# Binding a strand edge and two helices on a PqqD family protein

The site on this PqqD family protein posed a mixed chemical problem. An exposed strand edge offered backbone groups that needed hydrogen-bond partners, while the neighbouring helices presented aromatic and aliphatic side chains flanked by acids. The starting point was a 74-residue minibinder. All structures and binding effects described here were computed, not measured.

Target: MEPSLIKDIALSDSGFIFNPVTGESFTVNPIGVGILNQLRLGKARQEILDQLVVEFQVDLEQAERDLMDFLNLLKHFRLVSSNE

Starting binder: SESFADVLREILEAFIEEYADEGSEYVVKLLFADGSEEFFYFDEDSIEEVIEVFEEFHENIFLLKLTLEPEEEQ

Folding the sequences together gives this model.
Amino acid sequence: MEPSLIKDIALSDSGFIFNPVTGESFTVNPIGVGILNQLRLGKARQEILDQLVVEFQVDLEQAERDLMDFLNLLKHFRLVSSNE
Amino acid sequence: SESFADVLREILEAFIEEYADEGSEYVVKLLFADGSEEFFYFDEDSIEEVIEVFEEFHENIFLLKLTLEPEEEQ
């Protein structure tokens, strides 16, 4: 099962996340917002990487690191579901 | 859509309104993924100072948790 965002979180393009289940709030930078929007659209990992390379003008290795780091942060803060 | 500063201002103002009867000073706590924490104290008169600080760093921090609490005067 793939990890997925908790269904009810609120994401703003200005860089805020609210989890109404836990009452927790978060800030997220523009790259993170971009990743979250792609995840909400159901994009596969490679599609997300390709978009990061184009939009933020980073090479693929950096995009892979950024995506991995961000997904780990989402897990750390319990913003992804365990049934993934 | 609203800017980062606009949304943060709304959050801070709403918290003050909710807890106005409990005190006159509040704290925003930032929790980073490495477990470190930062604390910023604010009141109605200092909201813009806090927003300015957050604007300077938020683009460089992938994701952090933000918690608001009222601070009782001693």

Each round altered the template, meaning the best design so far, and was compared with it.

## Round 1

The predicted effect of L63E, K65D and L66T on binding was strongly negative, and no reliable pose emerged. The binder's L63 had sat among target F26, V28, F70, L73, L74, F77 and L79, while its K65 formed a salt bridge with target E24. Burying one carboxylate and placing another beside an acid were both plausible costs.

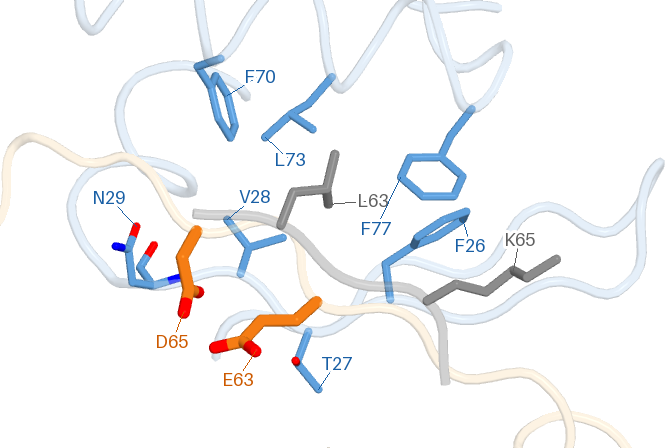
L63E and K65D near target F26, F70 and F77, with old side chains gray, new ones orange and target residues blue. In every panel, a dashed line is a polar contact in that particular model; the description keeps to bonds found in a majority of the models.

## Round 2

After L31Y, K65R and L66Q, the binder was predicted to hold on far more loosely than the template, without a dependable pose. Binder L31 had only grazed target F77, and L66 had paired through its backbone with target S25. Arginine kept the charge at 65, so charge alone evidently could not secure the complex.

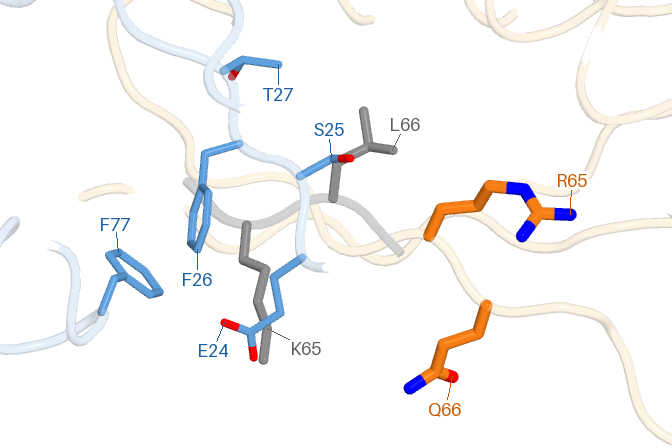
K65R and L66Q, overlaid on the earlier design's pose, near target E24, S25 and F26.

## Round 3

E59W, N60F and L63V greatly weakened the predicted interaction, leaving the pose uncertain. Binder E59 had contacted target N29 and P30, with N60 just brushing N29. Aromatics may have crowded that end of binder helix 2, and valine may have underfilled the hydrophobic pocket around position 63.

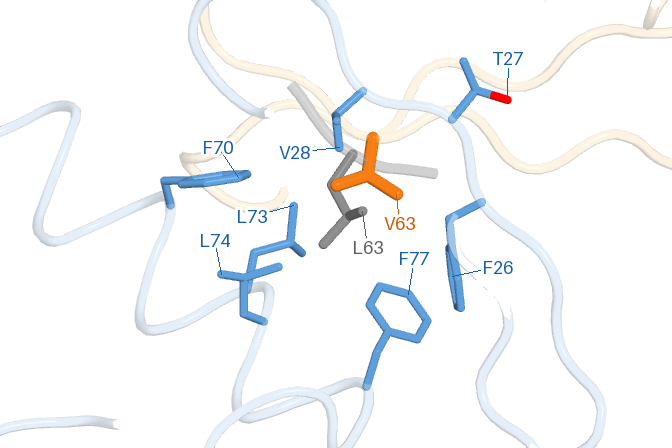
L63V beside target F26, V28, F70 and F77.

## Round 4

The E59I, L63M and L64K form was predicted to grip the target much less tightly, and could not be placed reliably. Binder L64 had lain against target T27 and hydrogen-bonded to it, backbone to backbone. Methionine and lysine added flexibility along this pairing strand, which perhaps made it harder to seat.

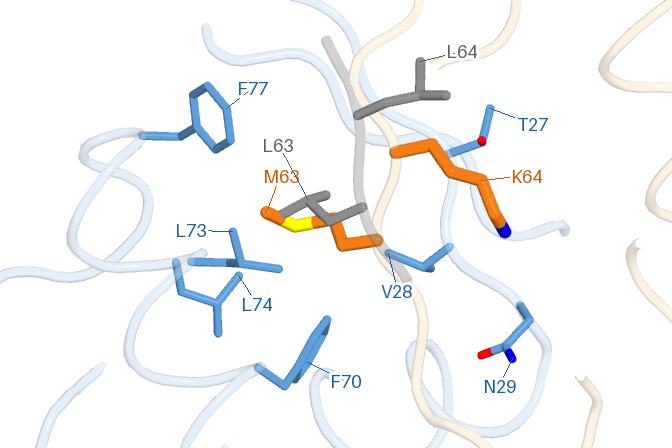
L63M and L64K near target T27, V28 and F70.

## Round 5

With V7E, I61A and F62Q, predicted binding fell sharply and no credible pose remained. Binder V7 had touched target F16, and the F62 ring had nestled among target I31, I35, F70, L73 and their neighbours. Polar replacements presumably suited neither greasy patch.

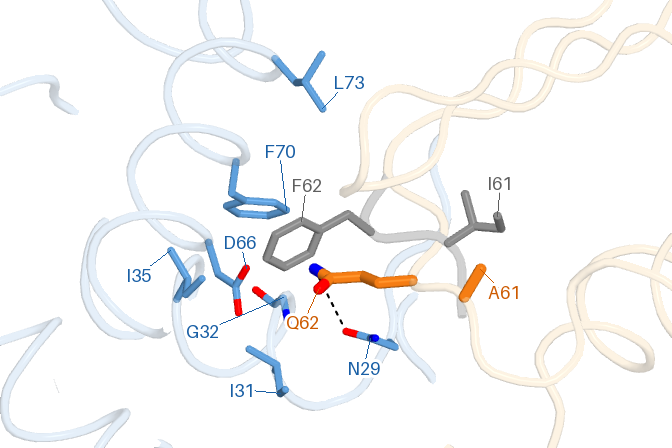
F62Q and I61A near target N29, I31 and F70.

## Round 6

Under L31F, L63W and K65N, the modelled interface became far weaker, with no trustworthy pose. Tryptophan was probably too bulky for the pocket that leucine had filled, and asparagine could not form the salt bridge to target E24.

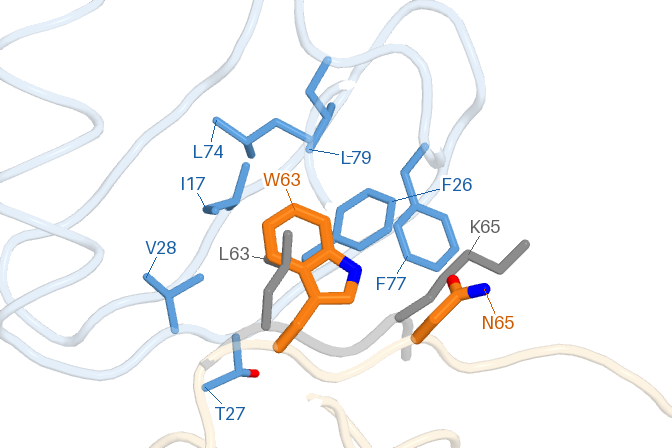
L63W and K65N near target F26, L74 and F77.

## Round 7

The predicted effect of G23S, A33G and I61N was positive, and this design became the template. Binder A33 and I61 had made only glancing contacts; now the backbones of G33 and N61 hydrogen-bonded to target H76 and N29, respectively. S23 stayed off the interface.

Binder H58 also gained a hydrogen bond to the target's V28 backbone, while E59 lost its bond to target N29 and F62 lost packing against target N29 and G32. Better polar pairing may have outweighed those losses, though no substitution could be credited alone.

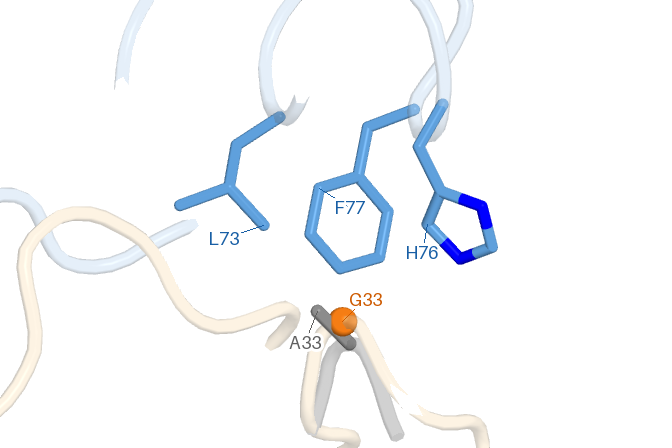
A33G beside target L73, H76 and F77.

## Round 8

After L8V, H58R and L63Y, the binder was expected to hold on far more loosely than the new template, and its pose was unresolved. The substitutions shortened a side chain touching target F16, replaced the histidine bonded to target V28, and put a large, hydroxyl-bearing ring at the pocket position. Any of these could have contributed.

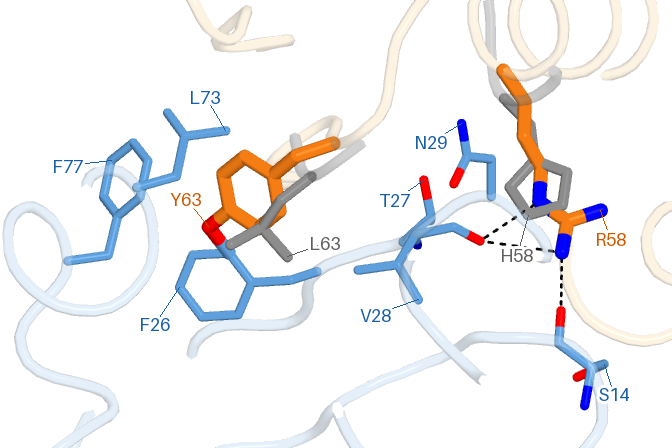
L63Y and H58R near target F26, V28 and N29.

## Round 9

E2K, F32Y and L63W severely weakened the predicted interaction, and no convincing pose was found. Binder E2 had bonded to target S14 through its backbone, and F32 had only skimmed target H76 and F77. That left the oversized tryptophan as the likeliest cause, consistent with round 6.

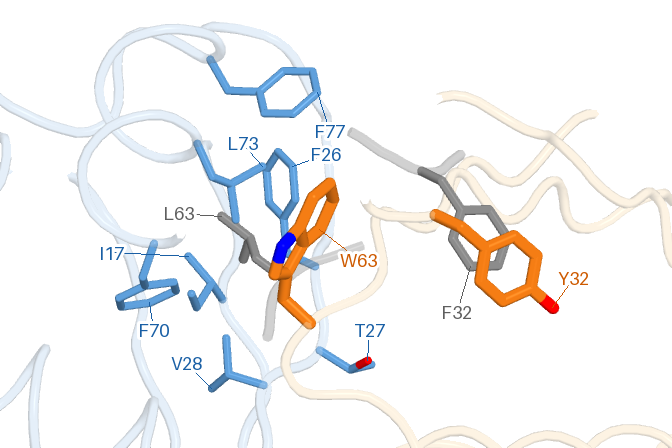
L63W and F32Y near target F26, F70 and F77.

## Round 10

The F4Y, L31Q and K65P form was predicted to grip much less tightly. Binder Y4 kept target F16 and traded packing against T27 for a hydrogen bond, while Q31 lost the contact L31 had made with target F77. P65 still touched target F26 and F77 but gave up the E24 salt bridge. Proline also lacks a backbone NH and may have distorted the strand.

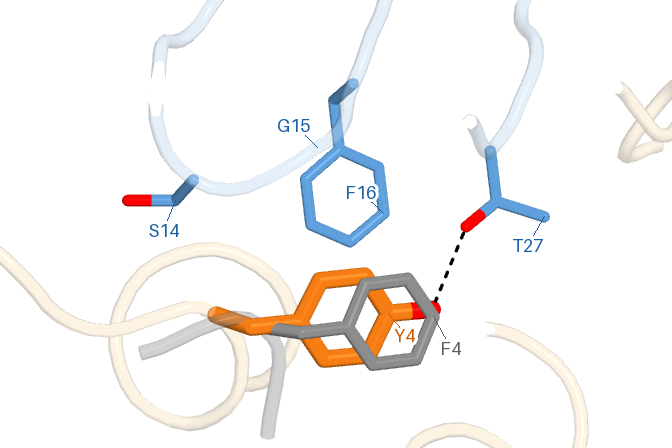
F4Y beside target F16 and T27.

## Round 11

With L63I, K65E and L66I, predicted binding dropped steeply. Binder I63 reached target F70, L73 and F77 but lost F26, V28, L74 and L79. E65 brought a negative charge close to target E24, and I66 touched target T27 but lost the backbone pairing with S25. Repulsion may have helped peel the strand away.

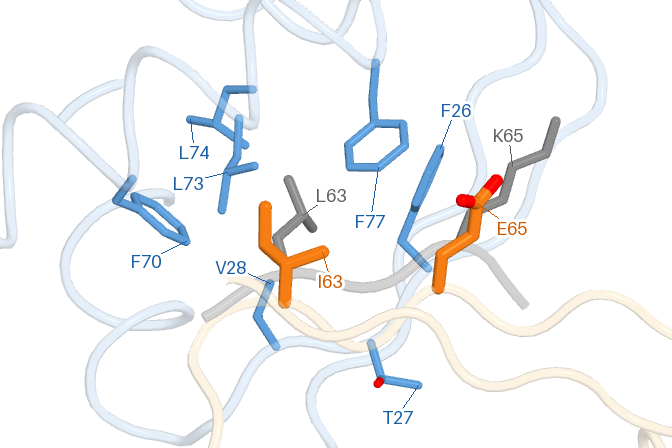
L63I and K65E near target F26, F70 and F77.

## Round 12

Under L31A, F62Q and L63Y, the computed interface became much weaker, with no settled pose. Binder F62 and L63 had together covered the hydrophobic faces of the target helices. Making one polar and the other bulky probably spoiled that fit, while alanine offered target F77 less surface.

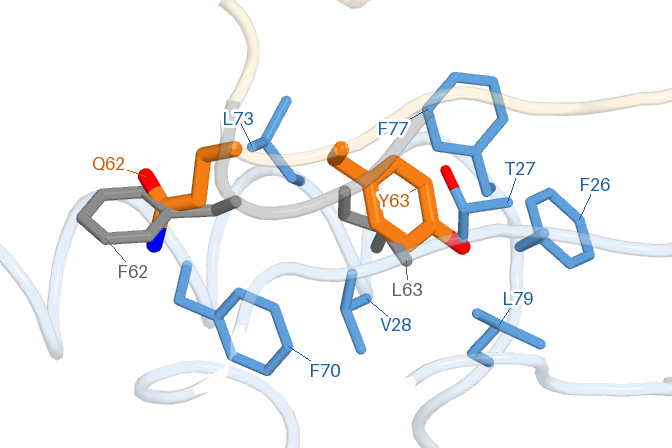
L63Y and F62Q near target F70, L73 and F77.

## Round 13

The predicted effect of V7I, F32L and L63I was neutral, so the template stayed. Binder I7 kept target F16, and L32 remained peripheral. I63 lost target V28 and L79 but gained F70 and retained F26, L73, L74 and F77. Isoleucine could apparently fill this pocket, which pointed to positions 65 and 66 as the trouble in round 11.

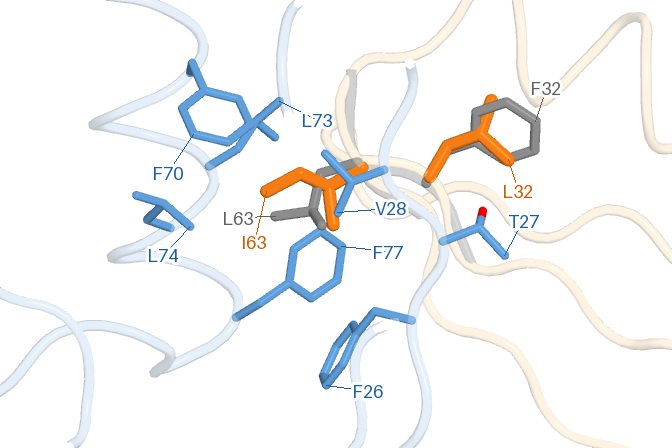
L63I and F32L near target F26, L74 and F77.

## Round 14

After L31D, F32K and H58Y, the binder was predicted to hold on about as tightly as the template, which was retained. Binder D31 still touched target F77, and K32 stayed marginal, suggesting that this rim tolerated charge. Y58 preserved the bond to the target's V28 backbone and spread onto G15, T27 and P30. Lost contacts, binder F62 with target L73 and L63 with V28, may have offset that gain.

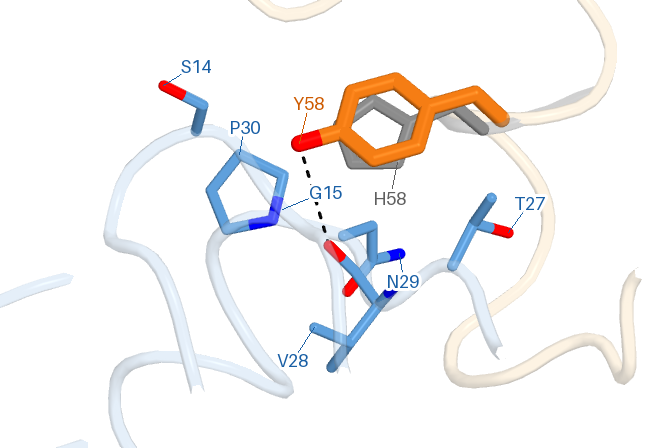
H58Y beside target G15, T27, V28 and P30.

## Round 15

F57I, E59K and L64M strengthened the predicted interaction, giving a new template. Binder K59 made a backbone hydrogen bond to target N29, which E59 had by then only brushed. M64 preserved the pairing with target T27, I57 remained off the interface, and L63 lost target F26. These small shifts did not fully explain the gain.

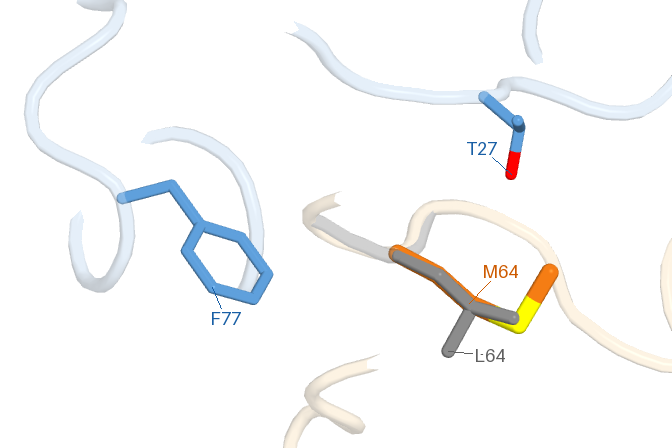
L64M near target T27 and F77.

## Round 16

The F4Y, F62Y and L66S form was expected to grip far less tightly. Binder Y4 kept its contacts, and Y62 gained a hydrogen bond to target D66 but lost contact with D69. S66 stayed paired with target S25 but no longer touched T27, and binder K59 lost its bond to target N29. The new hydroxyls may have cost more to desolvate than they repaid, although the contacts hardly accounted for so large a drop.

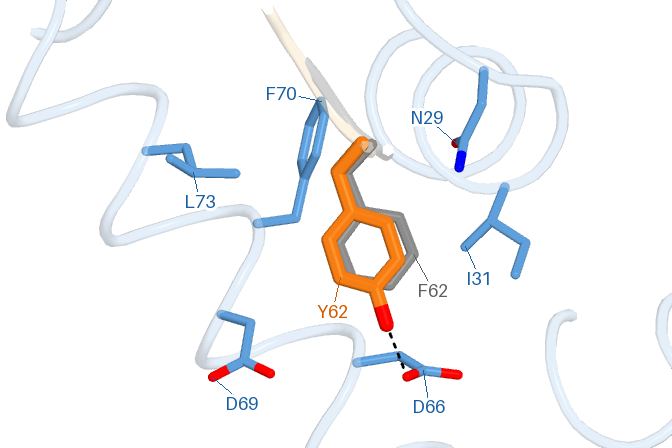
F62Y among target I31, D66, D69 and F70.

## Round 17

With K29R, L31T and Y41E, predicted binding was essentially unchanged, and the template stood. Binder positions 29 and 41 made no lasting target contact before or after. T31 only grazed target F77 where leucine had rested against it, suggesting that this contact mattered little.

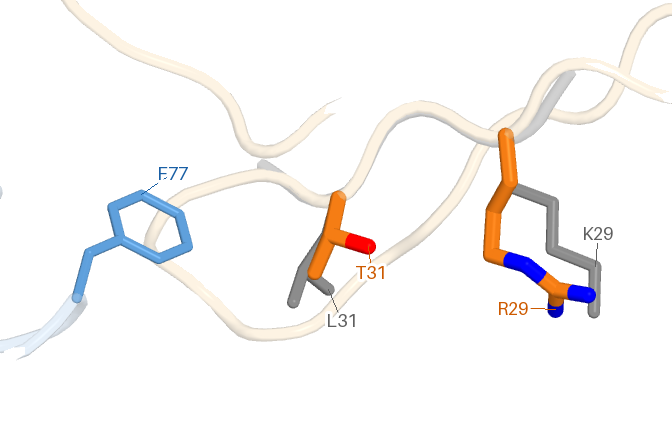
L31T and K29R with target F77.

## The resulting design and the site's preferences

The best design came from round 15 and carried G23S, A33G, F57I, E59K, I61N and L64M. It was predicted to bind better than the starting binder, with a confidently modelled interface.

Final binder: SESFADVLREILEAFIEEYADESSEYVVKLLFGDGSEEFFYFDEDSIEEVIEVFEEIHKNNFLMKLTLEPEEEQ

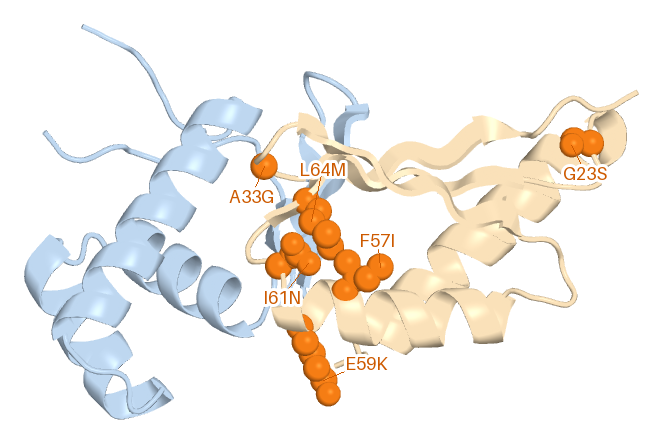
The whole final complex, with the target pale blue, the binder pale orange and side chains that differ from the start as orange spheres.

The predictions favored a binder whose backbone at 62, 64 and 66 paired with target N29, T27 and S25, supported by hydrogen bonds from the region spanning 58 to 61 to target V28 and N29. The preferred hydrophobic anchors were phenylalanine at binder 62, against target I31, F70 and L73, and leucine or isoleucine at 63, against target L73, L74 and F77. Lysine suited binder 65, covering target F26 and F77 while reaching E24, and binder F4, V7, L8 and I11 supplied a nonpolar cover for target F16. Histidine or tyrosine served at binder 58, and position 31 tolerated aspartate or threonine.

The predictions disfavored designs with polar groups at binder 62, tyrosine at 4, large aromatics, valine, methionine or an acid at 63, or any tested replacement of K65 or L66. Because substitutions always came in groups, those warnings applied more firmly to the combinations than to any single residue.